# Side-chain changes in a nanobody designed against a family 19 glycoside hydrolase

The nanobody covered a largely helical surface on a glycoside hydrolase family 19 protein from Xanthomonadaceae. Nonpolar side chains lay there among acidic ones, next to a loop with exposed backbone groups. All complexes described here were modelled, and every binding outcome is a prediction rather than a measurement.

Target sequence: MLTAAHLSQILMCPLTLAQRWADPLNVAMDTFDITTPRRQAHFLAQLGHESHSLQTLQELLSYSPKRIRDEYGCRVAEAEHASYARKPERLANRVHADRGGNGDEASGDGYRYRGRGPLPLRGRGDYRRIGVLIGMPLEEQPELMESPEVAALAAAGWWHDAGLNVLADKDDLLSISRHVNLGNAACKATPQALSERGARTRRALLALGTMPRADGW

Starting nanobody: QVQLVETGGGLVQAGGSLRLSCVASGGTSNIYAMGWFRQAPGKERDFVAGILVAFDFTYYQDSVKGRFTISRDNAKNTVYLQMNSLKPEDTAVYYCKAKPPASASRPRPYDVWGRGTLVTVSS

In silico complex, binder last:
Amino acid sequence: MLTAAHLSQILMCPLTLAQRWADPLNVAMDTFDITTPRRQAHFLAQLGHESHSLQTLQELLSYSPKRIRDEYGCRVAEAEHASYARKPERLANRVHADRGGNGDEASGDGYRYRGRGPLPLRGRGDYRRIGVLIGMPLEEQPELMESPEVAALAAAGWWHDAGLNVLADKDDLLSISRHVNLGNAACKATPQALSERGARTRRALLALGTMPRADGW
Amino acid sequence: QVQLVETGGGLVQAGGSLRLSCVASGGTSNIYAMGWFRQAPGKERDFVAGILVAFDFTYYQDSVKGRFTISRDNAKNTVYLQMNSLKPEDTAVYYCKAKPPASASRPRPYDVWGRGTLVTVSS
């Protein structure tokens, strides 16, 4: 059982936010066998990176034309960027159409199944699959992912289902980072993400009384 | 092996109430979620209500919100479904479900189901 103080240190978030998430995260980690310091360090480091220290827990998609070009230029023609600017539901339905098990733009699935959670679920397919895995009706009620109790359980379930506990046992930061980042980048990957994920992982390992393996990450 | 036994079903007139019970036995200390599903004749089994055991966090199908209440008694490994303002469309076999955690011997979480209890709501 990790304390709120440990979580605040590891996730780099205020103690009050760590207090809200401590029980959800501990229950989720116990449920999905994230129970060694090494496994917990890798899980929490990636979760902290993906959620910006628990500050970003769902896609907002209220983007400027420049950001639409930078993030979704491969999916939305340059001439259309201004028409989607600052229209998160329209943008979500456009850029997530026919992806991740979503229907077309007219279905509304892109917004309905937008990214939610600290290791976010995105797309009708992931909401359905992880909902079945954890035993909750996430496809029918995707807004359940806005509760820390549900979102933590879904994050740990996804992590376990992806085989990331085994990679964590090996300190395989690169493979873990690729799995977590898979499908999150619309048009390009960012090389600096691995450095930040590594720094968070090292911080978490040391906070939990262990050391990175000596293999140069 | 976790086993689930439902009780409390029966015949009731519309507007009436029933309370279903589900008792879990046989290695129950690590169940993290329990819930109720129902199946009307010729239809698929449909979600009704659920609870995350550690938090008493409850969630409901939209059609039963405000009418049904799920609760639990940890000391008895028992989950209840209080059903009020019953309607004929609530007629179904009600199944209890439990979800034990992942383990070395069962690396993926799995569903455990009870045998069900019939609820008939007459008009």

Residues are numbered sequentially along each chain, not by an antibody scheme. Each candidate was made from the baseline, the best design up to that point, and its changes were carried forward only if it improved on that design.

## The CDR loops on the helices and adjoining loop

The computed result for Tyr32→Leu/Phe55→Thr was far weaker binding. In CDR1, Tyr32 had packed on target Thr31, Ile134 and Leu153 and hydrogen-bonded to the Ile134 backbone, whereas leucine reached only Thr31. In CDR2, Phe55 had covered target Asp23, Pro24, Val27 and Glu149, of which threonine kept only Glu149. Smaller side chains probably left too much surface uncovered, although the loss could not be apportioned between them.

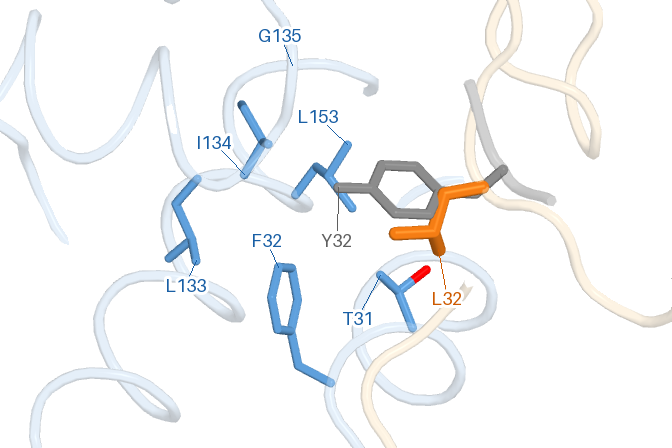
Tyr32→Leu near target Thr31, Ile134 and Leu153, with the old side chain in gray, the new one in orange and target residues in blue. These views use one predicted model apiece and draw its polar contacts as dashes; the discussion ignores those that don't recur across predictions.

In the modelled complex, Lys99→Thr in CDR3 reduced affinity. The lysine had lain against target Ile134 and Gly135, while threonine made no steady contact. The hydrogen bond to the Gly135 backbone also passed from binder Tyr59 to binder Lys97. The short, branched side chain may have unsettled its surroundings, but lost contact alone need not explain the result.

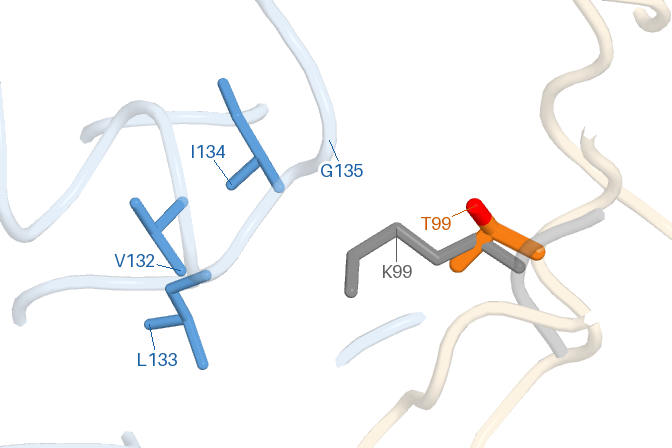
Lys99→Thr beside target Val132, Leu133, Ile134 and Gly135.

As for Ala33→Ile in CDR1, the binder was predicted to bind better. Alanine had no steady partner, but isoleucine packed on target Ile134 and Leu153, plausibly filling spare room between nonpolar side chains. Binder Tyr32 gave up its contacts with target Thr31, Ile134 and Leu153 and moved to Val27 and Asp30, hydrogen-bonding to the latter. This candidate became the baseline.

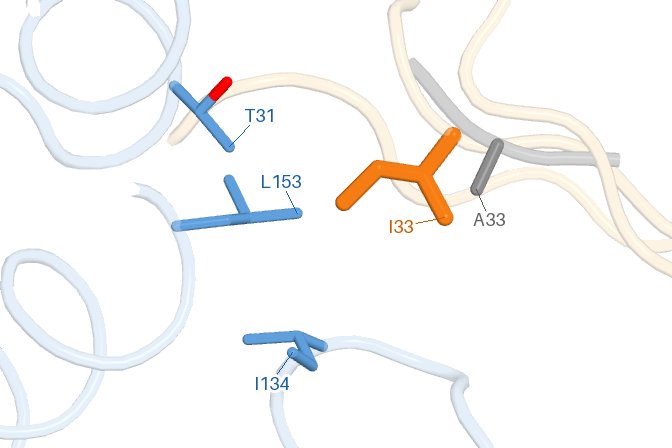
Ala33→Ile among target Thr31, Ile134 and Leu153.

With Tyr32→Trp/Phe55→Arg, predicted affinity fell sharply. Tryptophan preserved the tyrosine's contacts with target Val27 and Asp30. Arginine formed salt bridges with target Asp23 and Glu149, but lost the phenylalanine's packing on Val27 and brought a positive charge close to target Arg20. Repulsion and poorer nonpolar cover may have outweighed the salt bridges, though a cost from the bulkier tryptophan could not be excluded.

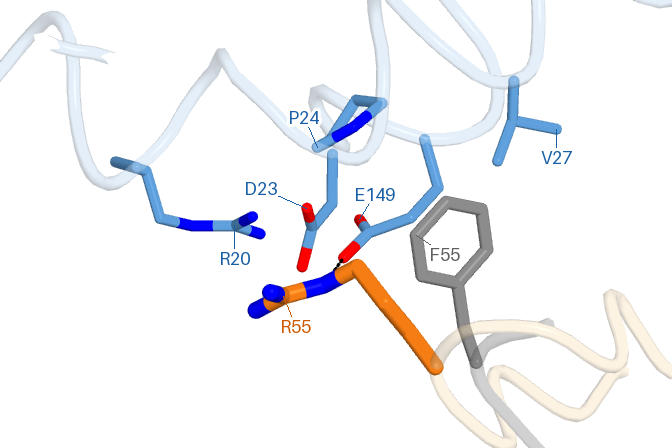
Phe55→Arg among target Arg20, Asp23, Pro24, Val27 and Glu149.

Asn30→Arg/Pro101→Leu gave a binder likely on par with the baseline. In CDR1, arginine only grazed target Asp30, as asparagine had, and formed no salt bridge. In CDR3, leucine rested on target Thr31 just as proline had. Binder Tyr32 returned to target Thr31 and Leu153, with no evident benefit.

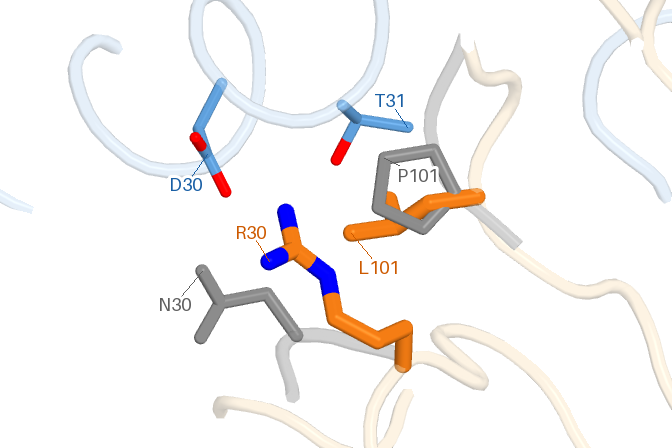
Pro101→Leu and Asn30→Arg beside target Asp30 and Thr31.

## The CDR2 face and the CDR3 edge

For Phe57→Val/Ala102→Gly, the computation gave much weaker binding. The Phe57 ring in CDR2 had spanned target Leu144, Ser147, Glu149 and Val150, while valine reached only Glu149. In CDR3, glycine kept the backbone hydrogen bond to target Thr31 but lost the alanine's packing on target Phe32 and His160. Both changes removed nonpolar surface, so either could have been responsible.

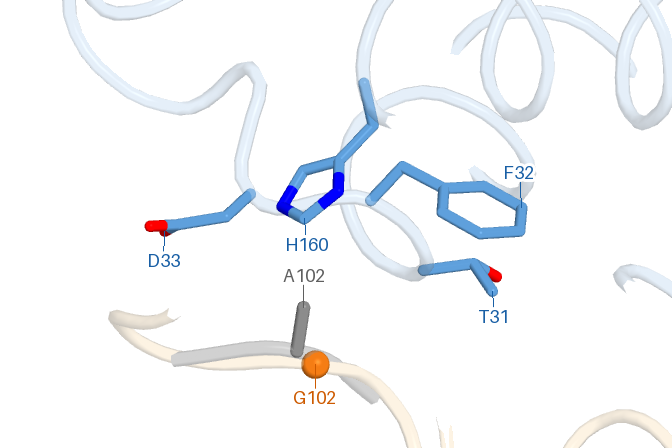
Ala102→Gly near target Thr31, Phe32, Asp33 and His160.

The Tyr59→Phe/Pro107→Leu variant was about neutral for predicted affinity. Lacking the hydroxyl, phenylalanine in CDR2 lost the hydrogen bond to the target Gly135 backbone, along with the contact with Leu144, but stayed on Met136 and Pro137. In CDR3, the backbone hydrogen bond from position 107 to target His160 gave way to a glancing contact. Neither hydrogen bond appeared essential.

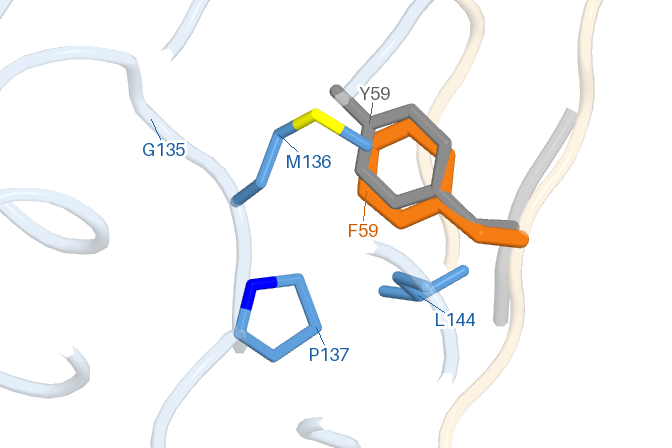
Tyr59→Phe beside target Gly135, Met136, Pro137 and Leu144.

As for Phe57→His/Ala102→Tyr, the binder ended up binding far worse in the model. Histidine, smaller and more polar than phenylalanine, only skimmed the target patch around Leu144 and Val150. Tyrosine retained the alanine's contacts and added a hydrogen bond to the target Leu133 backbone. Poor packing at position 57 was thus the likelier cause, as it also fitted the valine candidate, although neither change was tested alone.

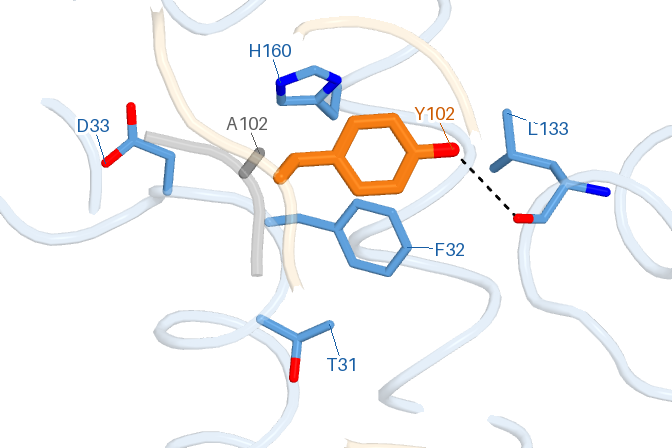
Ala102→Tyr near target Thr31, Phe32, Asp33, Leu133 and His160.

With Lys99→Arg, computed affinity stayed about where it was. In this baseline, the lysine packed on target Leu133 and Ile134 and hydrogen-bonded to the Leu133 backbone. Arginine kept that bond, added one to the Val132 backbone and packed on Ile134 and Gly135. The extra bond brought no clear gain, perhaps because it merely replaced bonds to water.

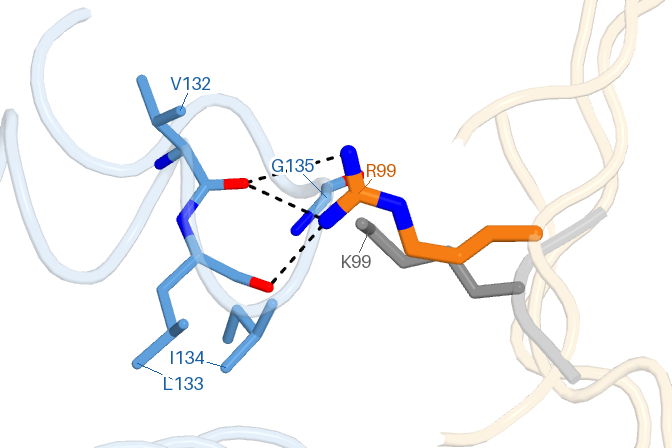
Lys99→Arg along target Val132, Leu133, Ile134 and Gly135.

Leu52→Gln in CDR2 made a likely poorer binder than the baseline. Leucine had packed on target Glu149 and Leu153, whereas glutamine lost both and only brushed Val27. Because this change stood alone, it offered direct evidence that a polar amide suited the site less well than a branched hydrocarbon.

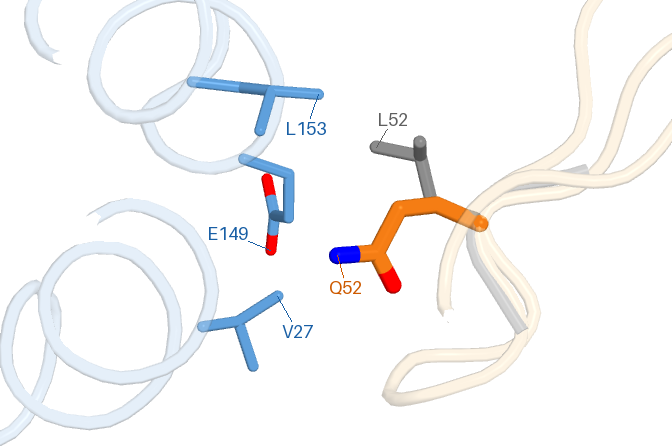
Leu52→Gln near target Val27, Glu149 and Leu153.

## The rim near target Asp30 and Asp33

Computed binding for Ser103→Thr in CDR3 was essentially unaltered. Serine had made only a marginal contact with target Asp33, and threonine made no steady one, suggesting that the position contributed little.

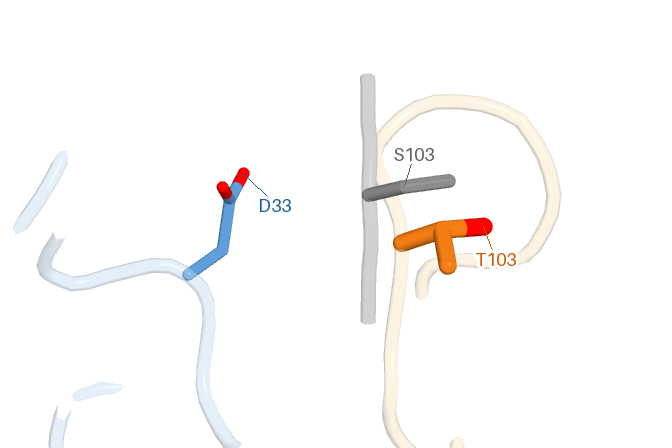
Ser103→Thr near target Asp33.

Within the modelled complex, Asn30→Ser was an affinity-neutral change. The asparagine's faint contact with target Asp30 disappeared. Here, as in several other neutral candidates, binder Tyr32 reverted to its starting contacts, so its two placements seemed to be of similar value.

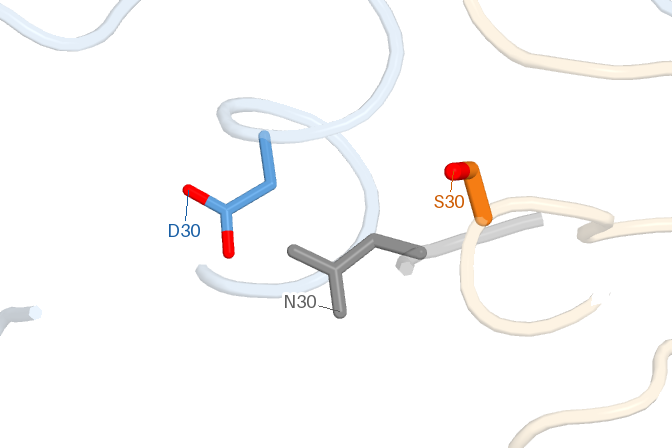
Asn30→Ser near target Asp30.

## The loop around target Met136 and the surface around Thr31

As for Tyr59→Thr, the binder was expected to bind about as well as before. Threonine lost the hydrogen bond to target Gly135 but still packed on Met136, Pro137 and Leu144, and binder Phe57 gained contact with Met136. Position 59 apparently needed neither a ring nor that bond, provided the packing survived.

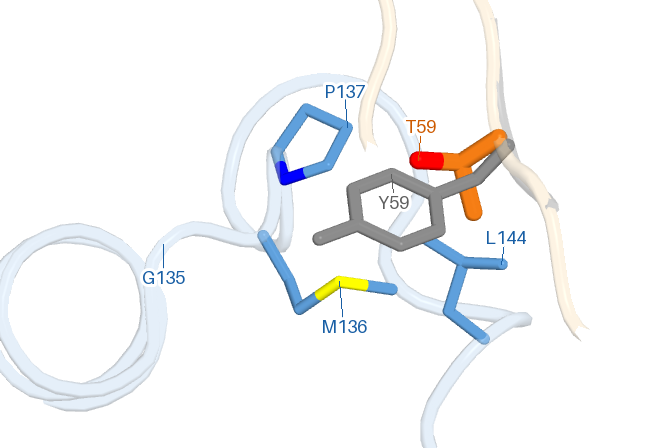
Tyr59→Thr beside target Gly135, Met136, Pro137 and Leu144.

With Pro101→Ala/Ala102→Pro, predicted affinity rose. Ala101 kept the contact with target Thr31. Pro102 still packed on target Phe32 and His160 but, having no backbone NH, lost the hydrogen bond to Thr31. Binder Tyr32 settled back on target Thr31 and Ile134, as it had in neutral candidates. The contacts therefore did not explain the gain, which may have come from the relocated proline holding CDR3 in a more suitable shape. The pair was carried forward into the new baseline.

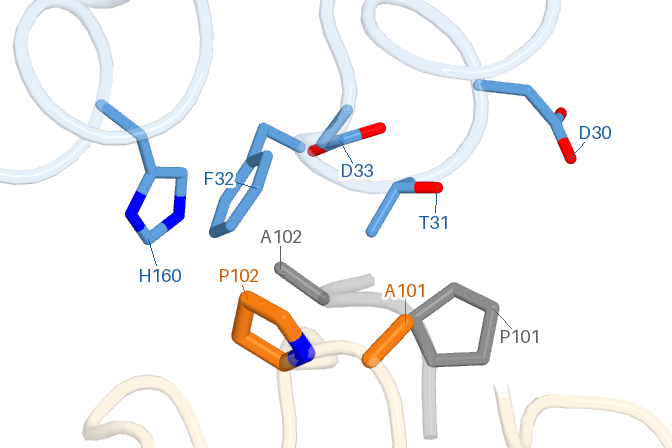
Ala102→Pro and Pro101→Ala beside target Asp30, Thr31, Phe32, Asp33 and His160.

Tyr59→Lys was likely a far poorer binder than this baseline. Lysine abandoned the tyrosine's packing on target Met136 and Pro137 and hydrogen-bonded to Gln141 instead. The bonds from the binder Tyr60 backbone to target Gln141 and from binder Lys97 to target Gly135 were also lost. Since phenylalanine and threonine had kept the packing and been tolerated, a charge probably fitted poorly over this nonpolar stretch.

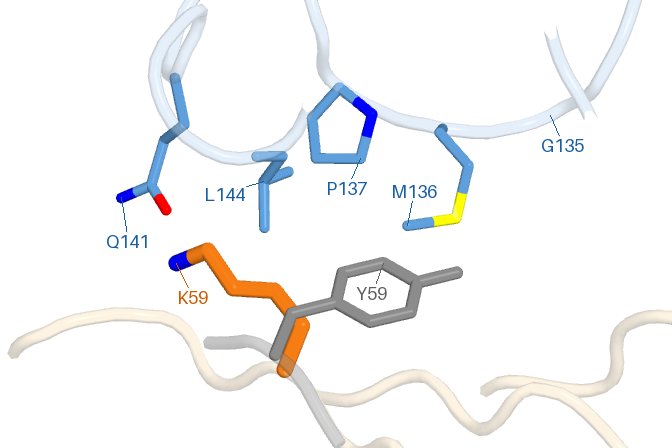
Tyr59→Lys near target Gly135, Met136, Pro137, Gln141 and Leu144.

For Lys99→Asn, the computation gave roughly unchanged binding. Asparagine only grazed target Ile134 and Gly135, on which lysine had packed, and binder Ile33 lost contact with Gly135. Neither length nor charge seemed necessary in this baseline. The earlier cost of threonine may have reflected its branching or the different baseline, a question the contacts left open.

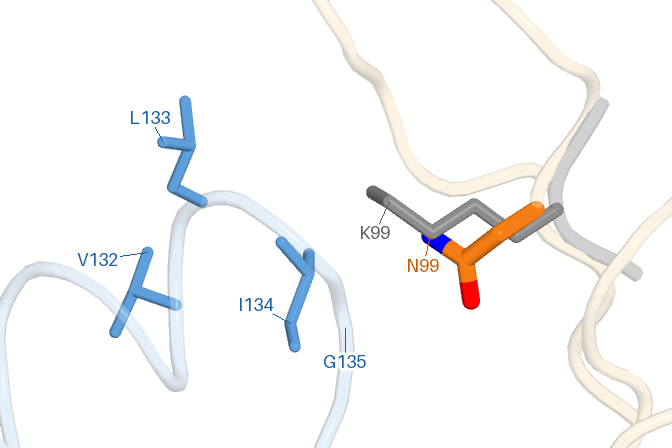
Lys99→Asn beside target Val132, Leu133, Ile134 and Gly135.

## The resulting interface

The best design carried Ala33→Ile/Pro101→Ala/Ala102→Pro and was predicted to bind far better than the starting nanobody. In its confidently modelled interface, Ile33 lay on target Gly135 and Met136, while Tyr32 occupied its original site.

Final sequence: QVQLVETGGGLVQAGGSLRLSCVASGGTSNIYIMGWFRQAPGKERDFVAGILVAFDFTYYQDSVKGRFTISRDNAKNTVYLQMNSLKPEDTAVYYCKAKPAPSASRPRPYDVWGRGTLVTVSS

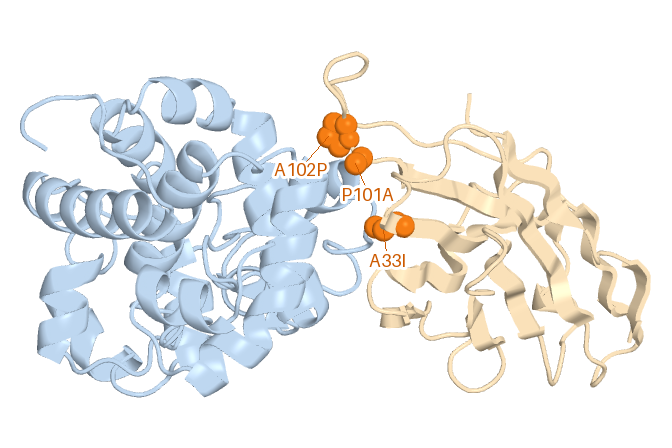
The final complex, with the target in pale blue, the binder in pale orange and side chains that differ from the start as orange spheres.

Overall, the predictions favored close nonpolar packing over added polar bonds. They supported isoleucine at binder position 33, leucine at 52, and an uncharged side chain at 59 able to cover target Met136 and Pro137. They also favored keeping Tyr32 near target Thr31 and Ile134, Phe55 over Pro24 and Val27, and Phe57 over Leu144 and Val150, although these aromatics were only replaced in paired changes. In CDR3, Ala101 and Pro102 were favored together. Binder positions 30, 103 and 107 tolerated the changes tried, and 99 accepted lysine, arginine or asparagine.

The predictions argued against glutamine at binder position 52, lysine at 59 and threonine at 99. Less certainly, they disfavored shrinking the aromatic side chains or placing a positive charge at 55, near target Arg20, even where it could form salt bridges.